Mutating a nanobody against a reverse transcriptase zinc-binding domain protein

The target is a reverse transcriptase zinc-binding domain-containing protein from the PACMAD clade of grasses. Its sequence, which may be one domain of the protein, is: MWKSCCKSRIKFFFWLLLRDRINTRNLLRRKTRTLDFYNCELCAQDVEETLLHLFFECSFSQNCWHYLGIHRNLNLQPDAMLLQARENFQSRIFREILMVACWTLWCYRNRVIFDEAPTSFGAWKHLFLEEIMLVRPRAKPSVQSRLDLFFNSLL

The site of interest spans helices and loops and mixes aromatic, aliphatic and charged side chains.

The binder is a 120-residue nanobody with three binding loops, CDR1 to CDR3, and it starts as: QVQLQESGGGLVQPGGSLRLSCAASGFTPGSYRMSWVRQAPGEGREWVSSIYWKSGKTFYAKSVKGRFTIARDNVKNTLYLLMDSLKSDDTAVYYCAKLDREEYGLAYSWGQGTQVTVSS

Here is the predicted structure of the unmutated complex.
């Protein structure tokens, strides 16, 4: 994680995510904070916003992972699921893609909640592509080439 | 500092109406979401209605849709809840809440609450 060419903000976010320390509505409820609403706002499934739901099981998030070509066994716990997905994806840039995807899902979820953004796959895709291109100048030339191939495969 | 003060609660008969107010201060105007949340005796808090301050777009819990109306007054910086066709099930303390953004989470500012009692 810390050796990744992602921004420090994204690396720190992902470190918190792996520890279930992102303040999802479920985590805030477990910390005994009262909220006005607890369900995920990215989808119409009427399920609580847990870390597992928001990032992995939500129908919106599943469309995002499918678009990225990242296939996950949802019967696994998050750490095992991510290891399984890494082996299936078989690319040295998997970690960068994973961290940026989770970060942009979080940023987009915040736009829906705070900024009245519609739940739009195209809007998330634009955000992801912008953020993944910011990784490029921080990377070694061999990683840049892989990022370019990946980026072009998504256009 | 965000300050929220509810008022307008009281005793009303079934089928009656009330208007709740929430005077808001201590924050910069912008895009934010405000809500009414209620708590009946011995129960957890239940979301009632929300409004996006800038656009005026509204949302309602199924239990109050068609009976309650959320509104805001930009000049007075005041949130309202117009409650019609009140039922005994609507008896609760009603809280005003403002949703605040955190980089890695959500924060809520709460008022003190105003009591609504629906009984004959």
């Amino acid at each position: 994680m810390w050796k990744s060419c992602c921004k420090s903000r994204i690396k720190f976010f992902f470190w918190l995510l792996l520890r279930d320390r992102i303040n999802t509505r479920n985590l805030l409820r477990r910390k005994t904070r009262t909220l006005d609403f607890y369900n995920c706002e990215l989808c119409a499934q009427d399920v609580e916003e847990t870390l597992l739901h928001l990032f992995f099981e939500c129908s919106f998030s599943q469309n995002c992972w499918h678009y990225l070509g990242i296939h996950r066994n949802l019967n696994l716990q998050p750490d095992a699921m991510l290891l399984q997905a890494r082996e299936n994806f078989q690319s040295r840039i998997f970690r960068e893609i994973l961290m940026v995807a989770c970060w942009t899902l979080w940023c987009y979820r915040n736009r829906v909640i705070f900024d009245e953004a519609p739940t739009s796959f195209g809007a998330w895709k634009h955000l992801f592509l912008e953020e993944i291109m910011l990784v490029r100048p921080r990377a070694k030339p061999s990683v840049q080439s892989r990022l370019d191939l990946f980026f072009n495969s998504l256009l | 500092q965000v300050q929220l003060q509810e008022s307008g609660g009281g005793l009303v008969q079934p089928g009656g109406s009330l208007r709740l107010s929430c005077a808001a201060s201590g924050f910069t105007p912008g895009s934010y979401r405000m809500s009414w949340v209620r708590q009946a005796p011995g129960e957890g808090r239940e979301w009632v209605s929300s409004i996006y301050w800038k656009s005026g777009k509204t949302f309602y819990a199924k239990s109050v849709k068609g009976r309650f109306t959320i509104a805001r007054d930009n000049v007075k910086n005041t949130l309202y809840l117009l409650m019609d066709s009140l039922k005994s099930d609507d008896t609760a303390v009603y809280y005003c809440a403002k949703l605040d953004r955190e980089e890695y989470g959500l924060a809520y500012s709460w008022g003190q609450g105003t009591q609504v009692t629906v009984s004959s």

Numbering is sequential along each chain and follows no antibody scheme. All structures and binding outcomes here are computed predictions, not measurements. Each trial mutates the running best, initially the starting design, which has no reliable placement on the target.

Trial 1 combines D100F and L106V in CDR3, and the pair is expected to reduce affinity. Both positions now carry hydrophobic side chains, but neither design can be placed with confidence, so contacts cannot explain the loss. The mutations are dropped.

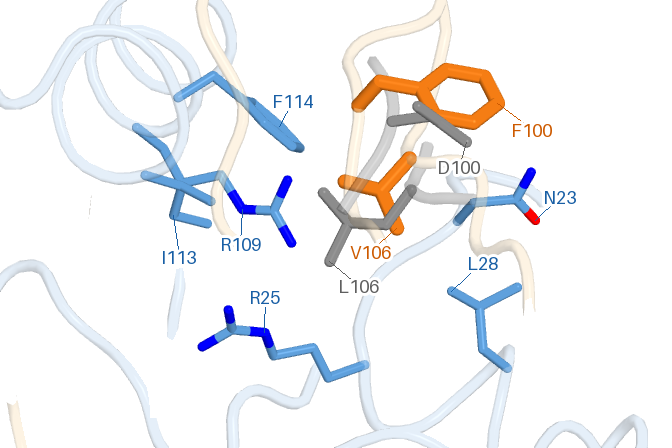
Binder mutations D100F and L106V, with old side chains in gray, new ones in orange and target residues including R25, L28 and F114 in blue. Dashes in these pictures mark polar contacts in a single prediction; a bond that most other predictions lack is treated as absent in the text.

In trial 2, E103L in CDR3 leaves the modelled interaction about the same. The glutamate has no dependable position, and the leucine replacing it only grazes target W106 and N110. The starting design remains the running best.

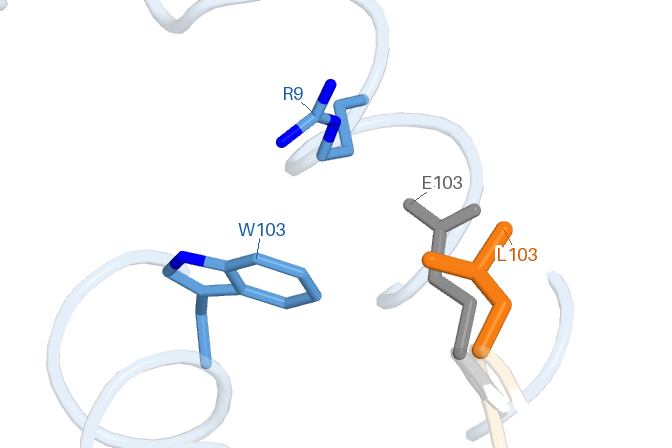
Binder mutation E103L with target R9 and W103.

Trial 3 makes W53K in CDR2, and the modelled interaction gets stronger. The binder now has a defined pose. Its K53 hydrogen bonds to the backbone of target F114, rests against target E116 and bonds to that glutamate through its own backbone. A flexible, positive side chain plausibly suits this acidic stretch better than a bulky ring. W53K is carried forward.

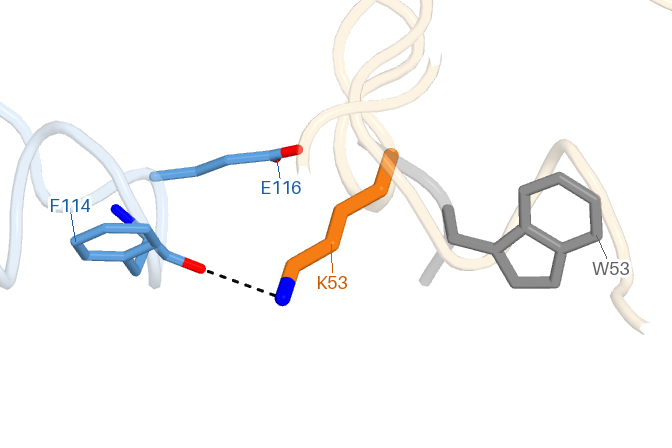
Binder mutation W53K with target F114 and E116.

Y104F, in trial 4, has little effect on predicted affinity. This CDR3 residue loses its hydroxyl and trades a backbone hydrogen bond to target N23 for packing against target F13 and W103. Binder R101 and E103 gain salt bridges to target D115 and R9, respectively, while binder E102 loses one to target R33. The gains and losses may cancel, and the mutation is not kept.

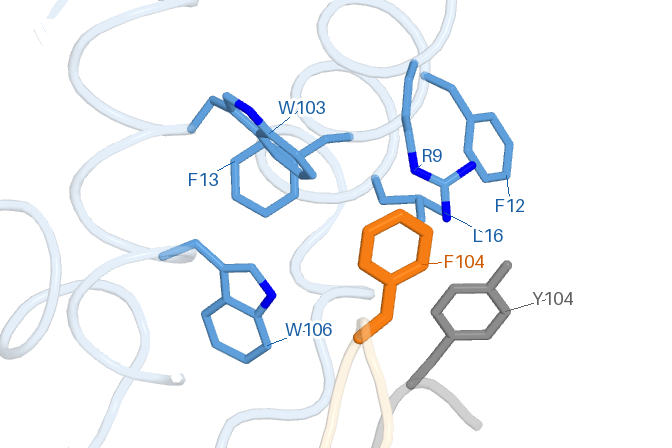
Binder mutation Y104F with target residues including F13, W103 and W106.

Trial 5 tries Y52G in CDR2, and the modelled interaction holds steady. The tyrosine lies against target E116, which glycine hardly reaches, while binder L106 gains contact with target I113. The ring seems dispensable, but the running best stays as it is.

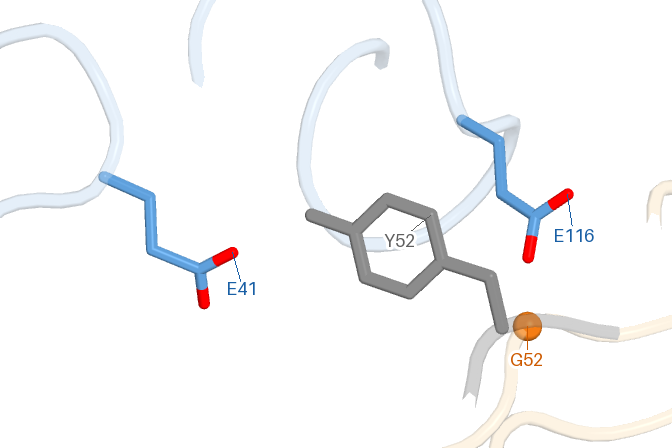
Binder mutation Y52G with target E41 and E116.

With R101L in trial 6, the modelled interaction gets much weaker. The CDR3 arginine lies against target F114, whereas the leucine variant has no reliable pose and is discarded. Hydrophobicity alone appears insufficient here, perhaps because leucine lacks reach or a polar tip.

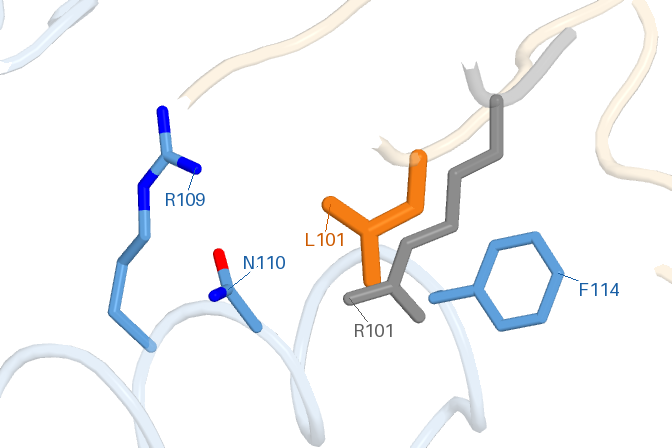
Binder mutation R101L with target R109, N110 and F114.

Trial 7, L106Y in CDR3, is expected to reduce affinity sharply. The leucine nestles among target R25, L28, L35 and F114, and with tyrosine the binder can no longer be placed confidently. This largely hydrophobic patch may have no room for a larger ring with a hydroxyl. Leucine stays.

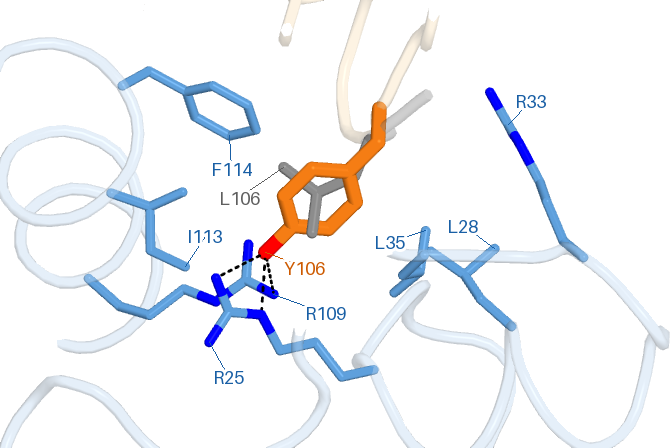
Binder mutation L106Y with target residues including L28, L35 and F114.

Trial 8 pairs R33L in CDR1 with R101Y, and the modelled interaction becomes far weaker. Although close to the like charge of target R25, binder R33 forms a salt bridge with target E41 and hydrogen bonds to the backbone of target I113. Leucine's side chain can do neither. Binder R101, which contacts target F114, changes too, so the loss of a defined pose cannot be assigned to either mutation. Both are dropped.

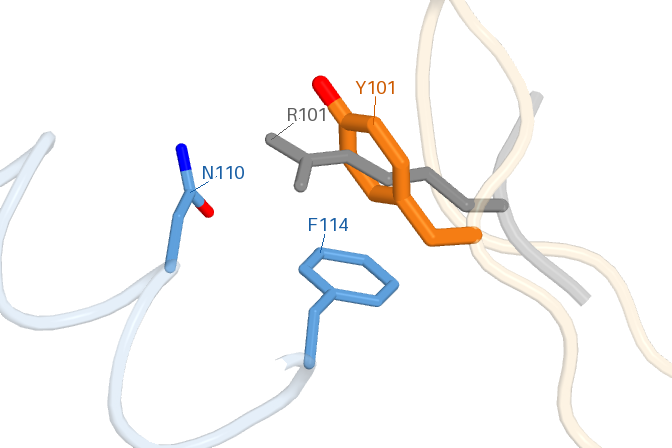
Binder mutation R101Y, with the variant laid onto the earlier design's pose, beside target N110 and F114.

In trial 9, Y108D in CDR3 is expected to reduce affinity greatly. The tyrosine sits against target L35 and D36 and hydrogen bonds to the latter, while the variant has no trustworthy pose. Aspartate probably both removes packing surface and brings a repelling charge toward target D36. It is rejected.

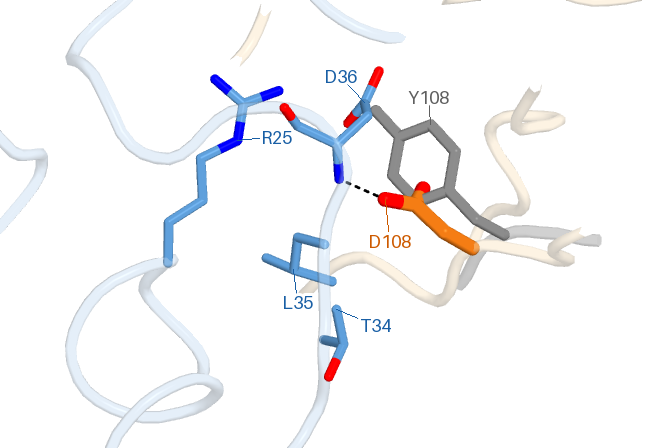
Binder mutation Y108D with target R25, T34, L35 and D36.

Trial 10 introduces K53Y and L99F, and the modelled interaction weakens severely. Both original residues engage target F114, the lysine by a hydrogen bond and the CDR3 leucine by packing. The pose becomes uncertain, possibly through lost charge or crowding, though the two effects cannot be separated. The running best is unchanged.

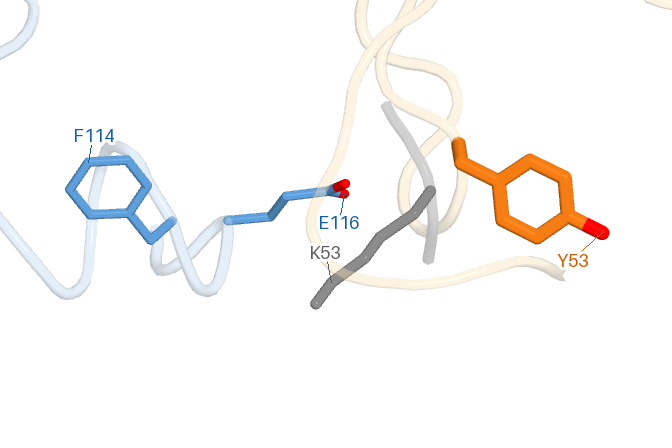
Binder mutation K53Y with target F114 and E116.

R101F and L106D, in trial 11, are together expected to reduce affinity by a wide margin. The original residues both touch target F114, and the variant lacks a credible pose. Burying a charge in the leucine's place is probably costly, although the phenylalanine may also contribute. Neither is kept.

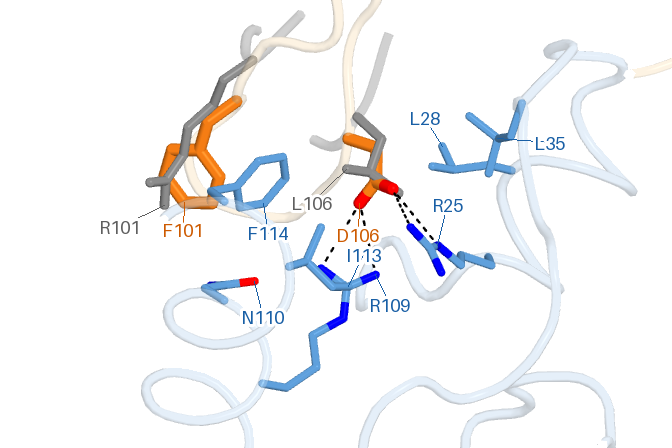
Binder mutations R101F and L106D with target residues including L28, L35 and F114.

Trial 12 makes D100I, which is expected to enhance affinity. Aspartate and isoleucine alike only brush target F114, so direct contacts do not explain the gain. Elsewhere, binder L106 shifts its packing from target R25 to I113, and binder K53 stops resting on target E116. The effect may come through the shape of CDR3. D100I joins W53K in the running best.

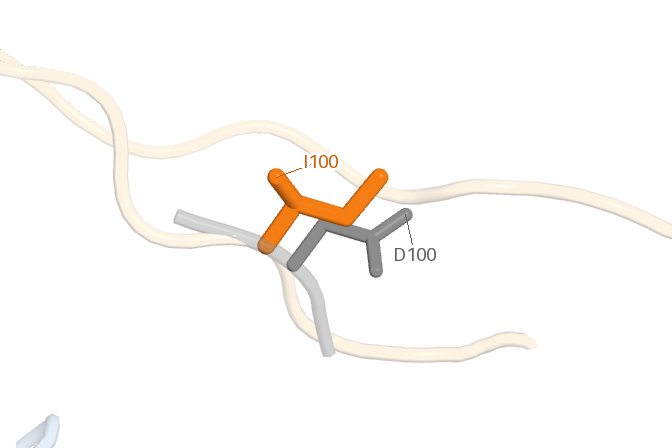
Binder mutation D100I, with no target residue close enough to draw.

Trial 13 repeats Y52G on this new background, and predicted affinity is essentially unchanged. Contact with target E116 again fades. Binder A107 gains packing against target R33, while binder R33 loses its hydrogen bond to the backbone of target I113. Tyrosine is retained.

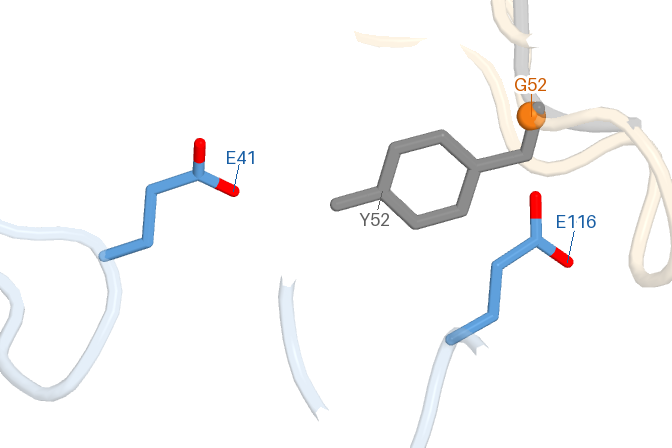
Binder mutation Y52G beside target E41 and E116.

In trial 14, R101Y comes with Y108F, and the modelled interaction strengthens. Binder Y101 keeps the arginine's contact with target F114 and adds packing and a hydrogen bond to target W106. Binder F108 gives up the hydrogen bond to target D36 but lies along target T34, L35 and D36. Binder R33 and K53 gain salt bridges to target D36 and D115, respectively, as some other contacts with target D36 and F37 disappear.

Both mutations are carried forward, and neither can take sole credit. The contrast with trial 8 suggests that R33L did the harm there, although the backgrounds also differ.

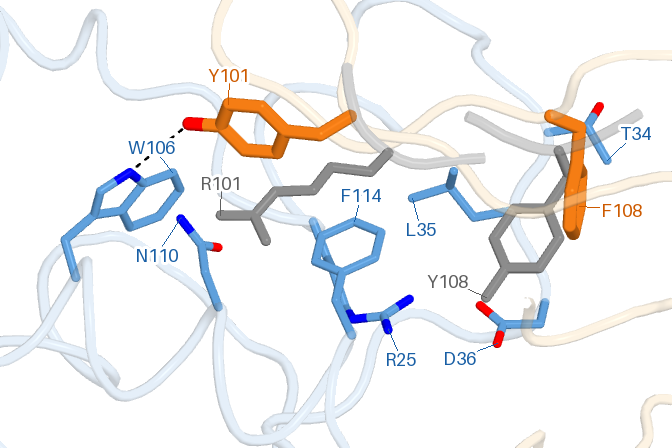
Binder mutations R101Y and Y108F with target residues including L35, D36, W106 and F114.

Trial 15, K54N in CDR2, is expected to reduce affinity. Asparagine keeps the lysine's packing and backbone hydrogen bond with target E116 and adds a bond to the backbone of target D115. Binder K53 gains contacts with target E116, but binder S55 loses a hydrogen bond to it. Positive charge near these acids may matter more than the added contacts. Lysine stays.

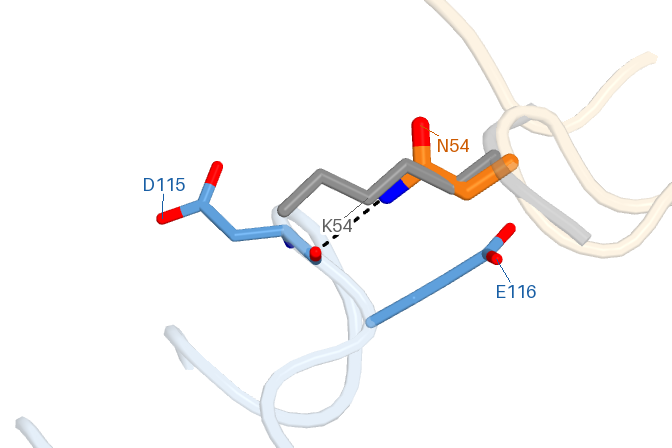
Binder mutation K54N with target D115 and E116.

With K53W, trial 16 restores the starting residue, and the modelled interaction gets weaker. The lysine's salt bridge to target D115 and hydrogen bond to the backbone of target F114 give way to a glancing contact with target E116. This supports the inference from trial 3, and the reversal is dropped.

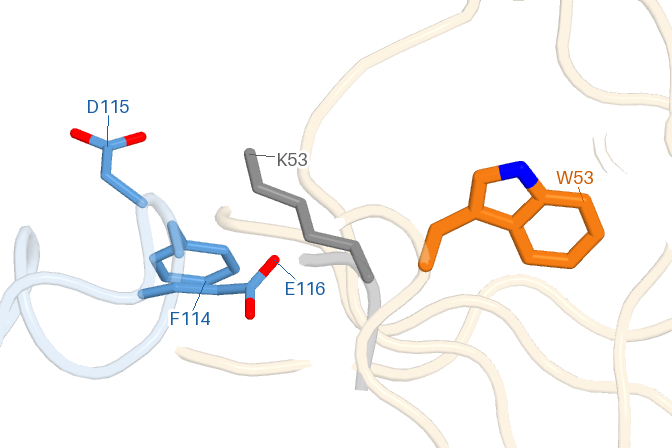
Binder mutation K53W with target F114, D115 and E116.

The overall best design comes from trial 14 and carries W53K, D100I, R101Y and Y108F. Its modelled interaction is far stronger than the starting design's, though confidence in the interface is moderate. Its sequence is: QVQLQESGGGLVQPGGSLRLSCAASGFTPGSYRMSWVRQAPGEGREWVSSIYKKSGKTFYAKSVKGRFTIARDNVKNTLYLLMDSLKSDDTAVYYCAKLIYEEYGLAFSWGQGTQVTVSS

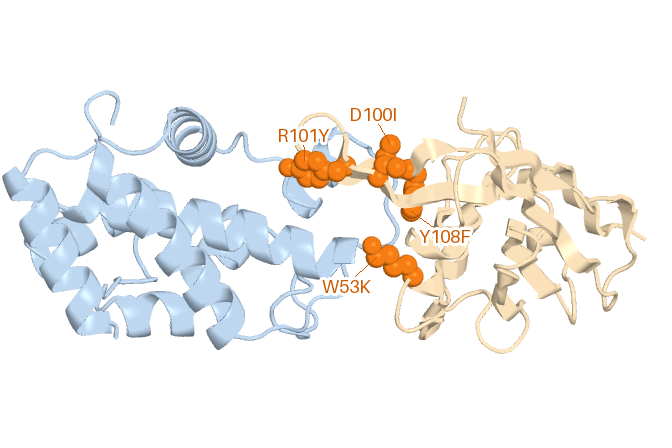
The final complex, with the target in pale blue, the binder in pale orange and side chains that differ from the start as orange spheres.

The predictions favor a binder that meets target D115 and E116 with lysines at positions 53 and 54, and target D36 and E41 with arginine at 33. Around target F114, they favor leucines at binder positions 99 and 106 and a large side chain with a polar tip at 101. The best combination pairs tyrosine there, reaching target W106, with phenylalanine at 108 along target T34 to D36. Isoleucine is preferred to aspartate at 100 despite little direct contact.

On the binder, the predictions argue against tryptophan at 53, asparagine at 54, leucine at 101, tyrosine at 106 and aspartate at 108. With less certainty, because they appear only in pairs, they also disfavor leucine at 33, tyrosine at 53, phenylalanine at 99, 100 or 101, and valine or aspartate at 106.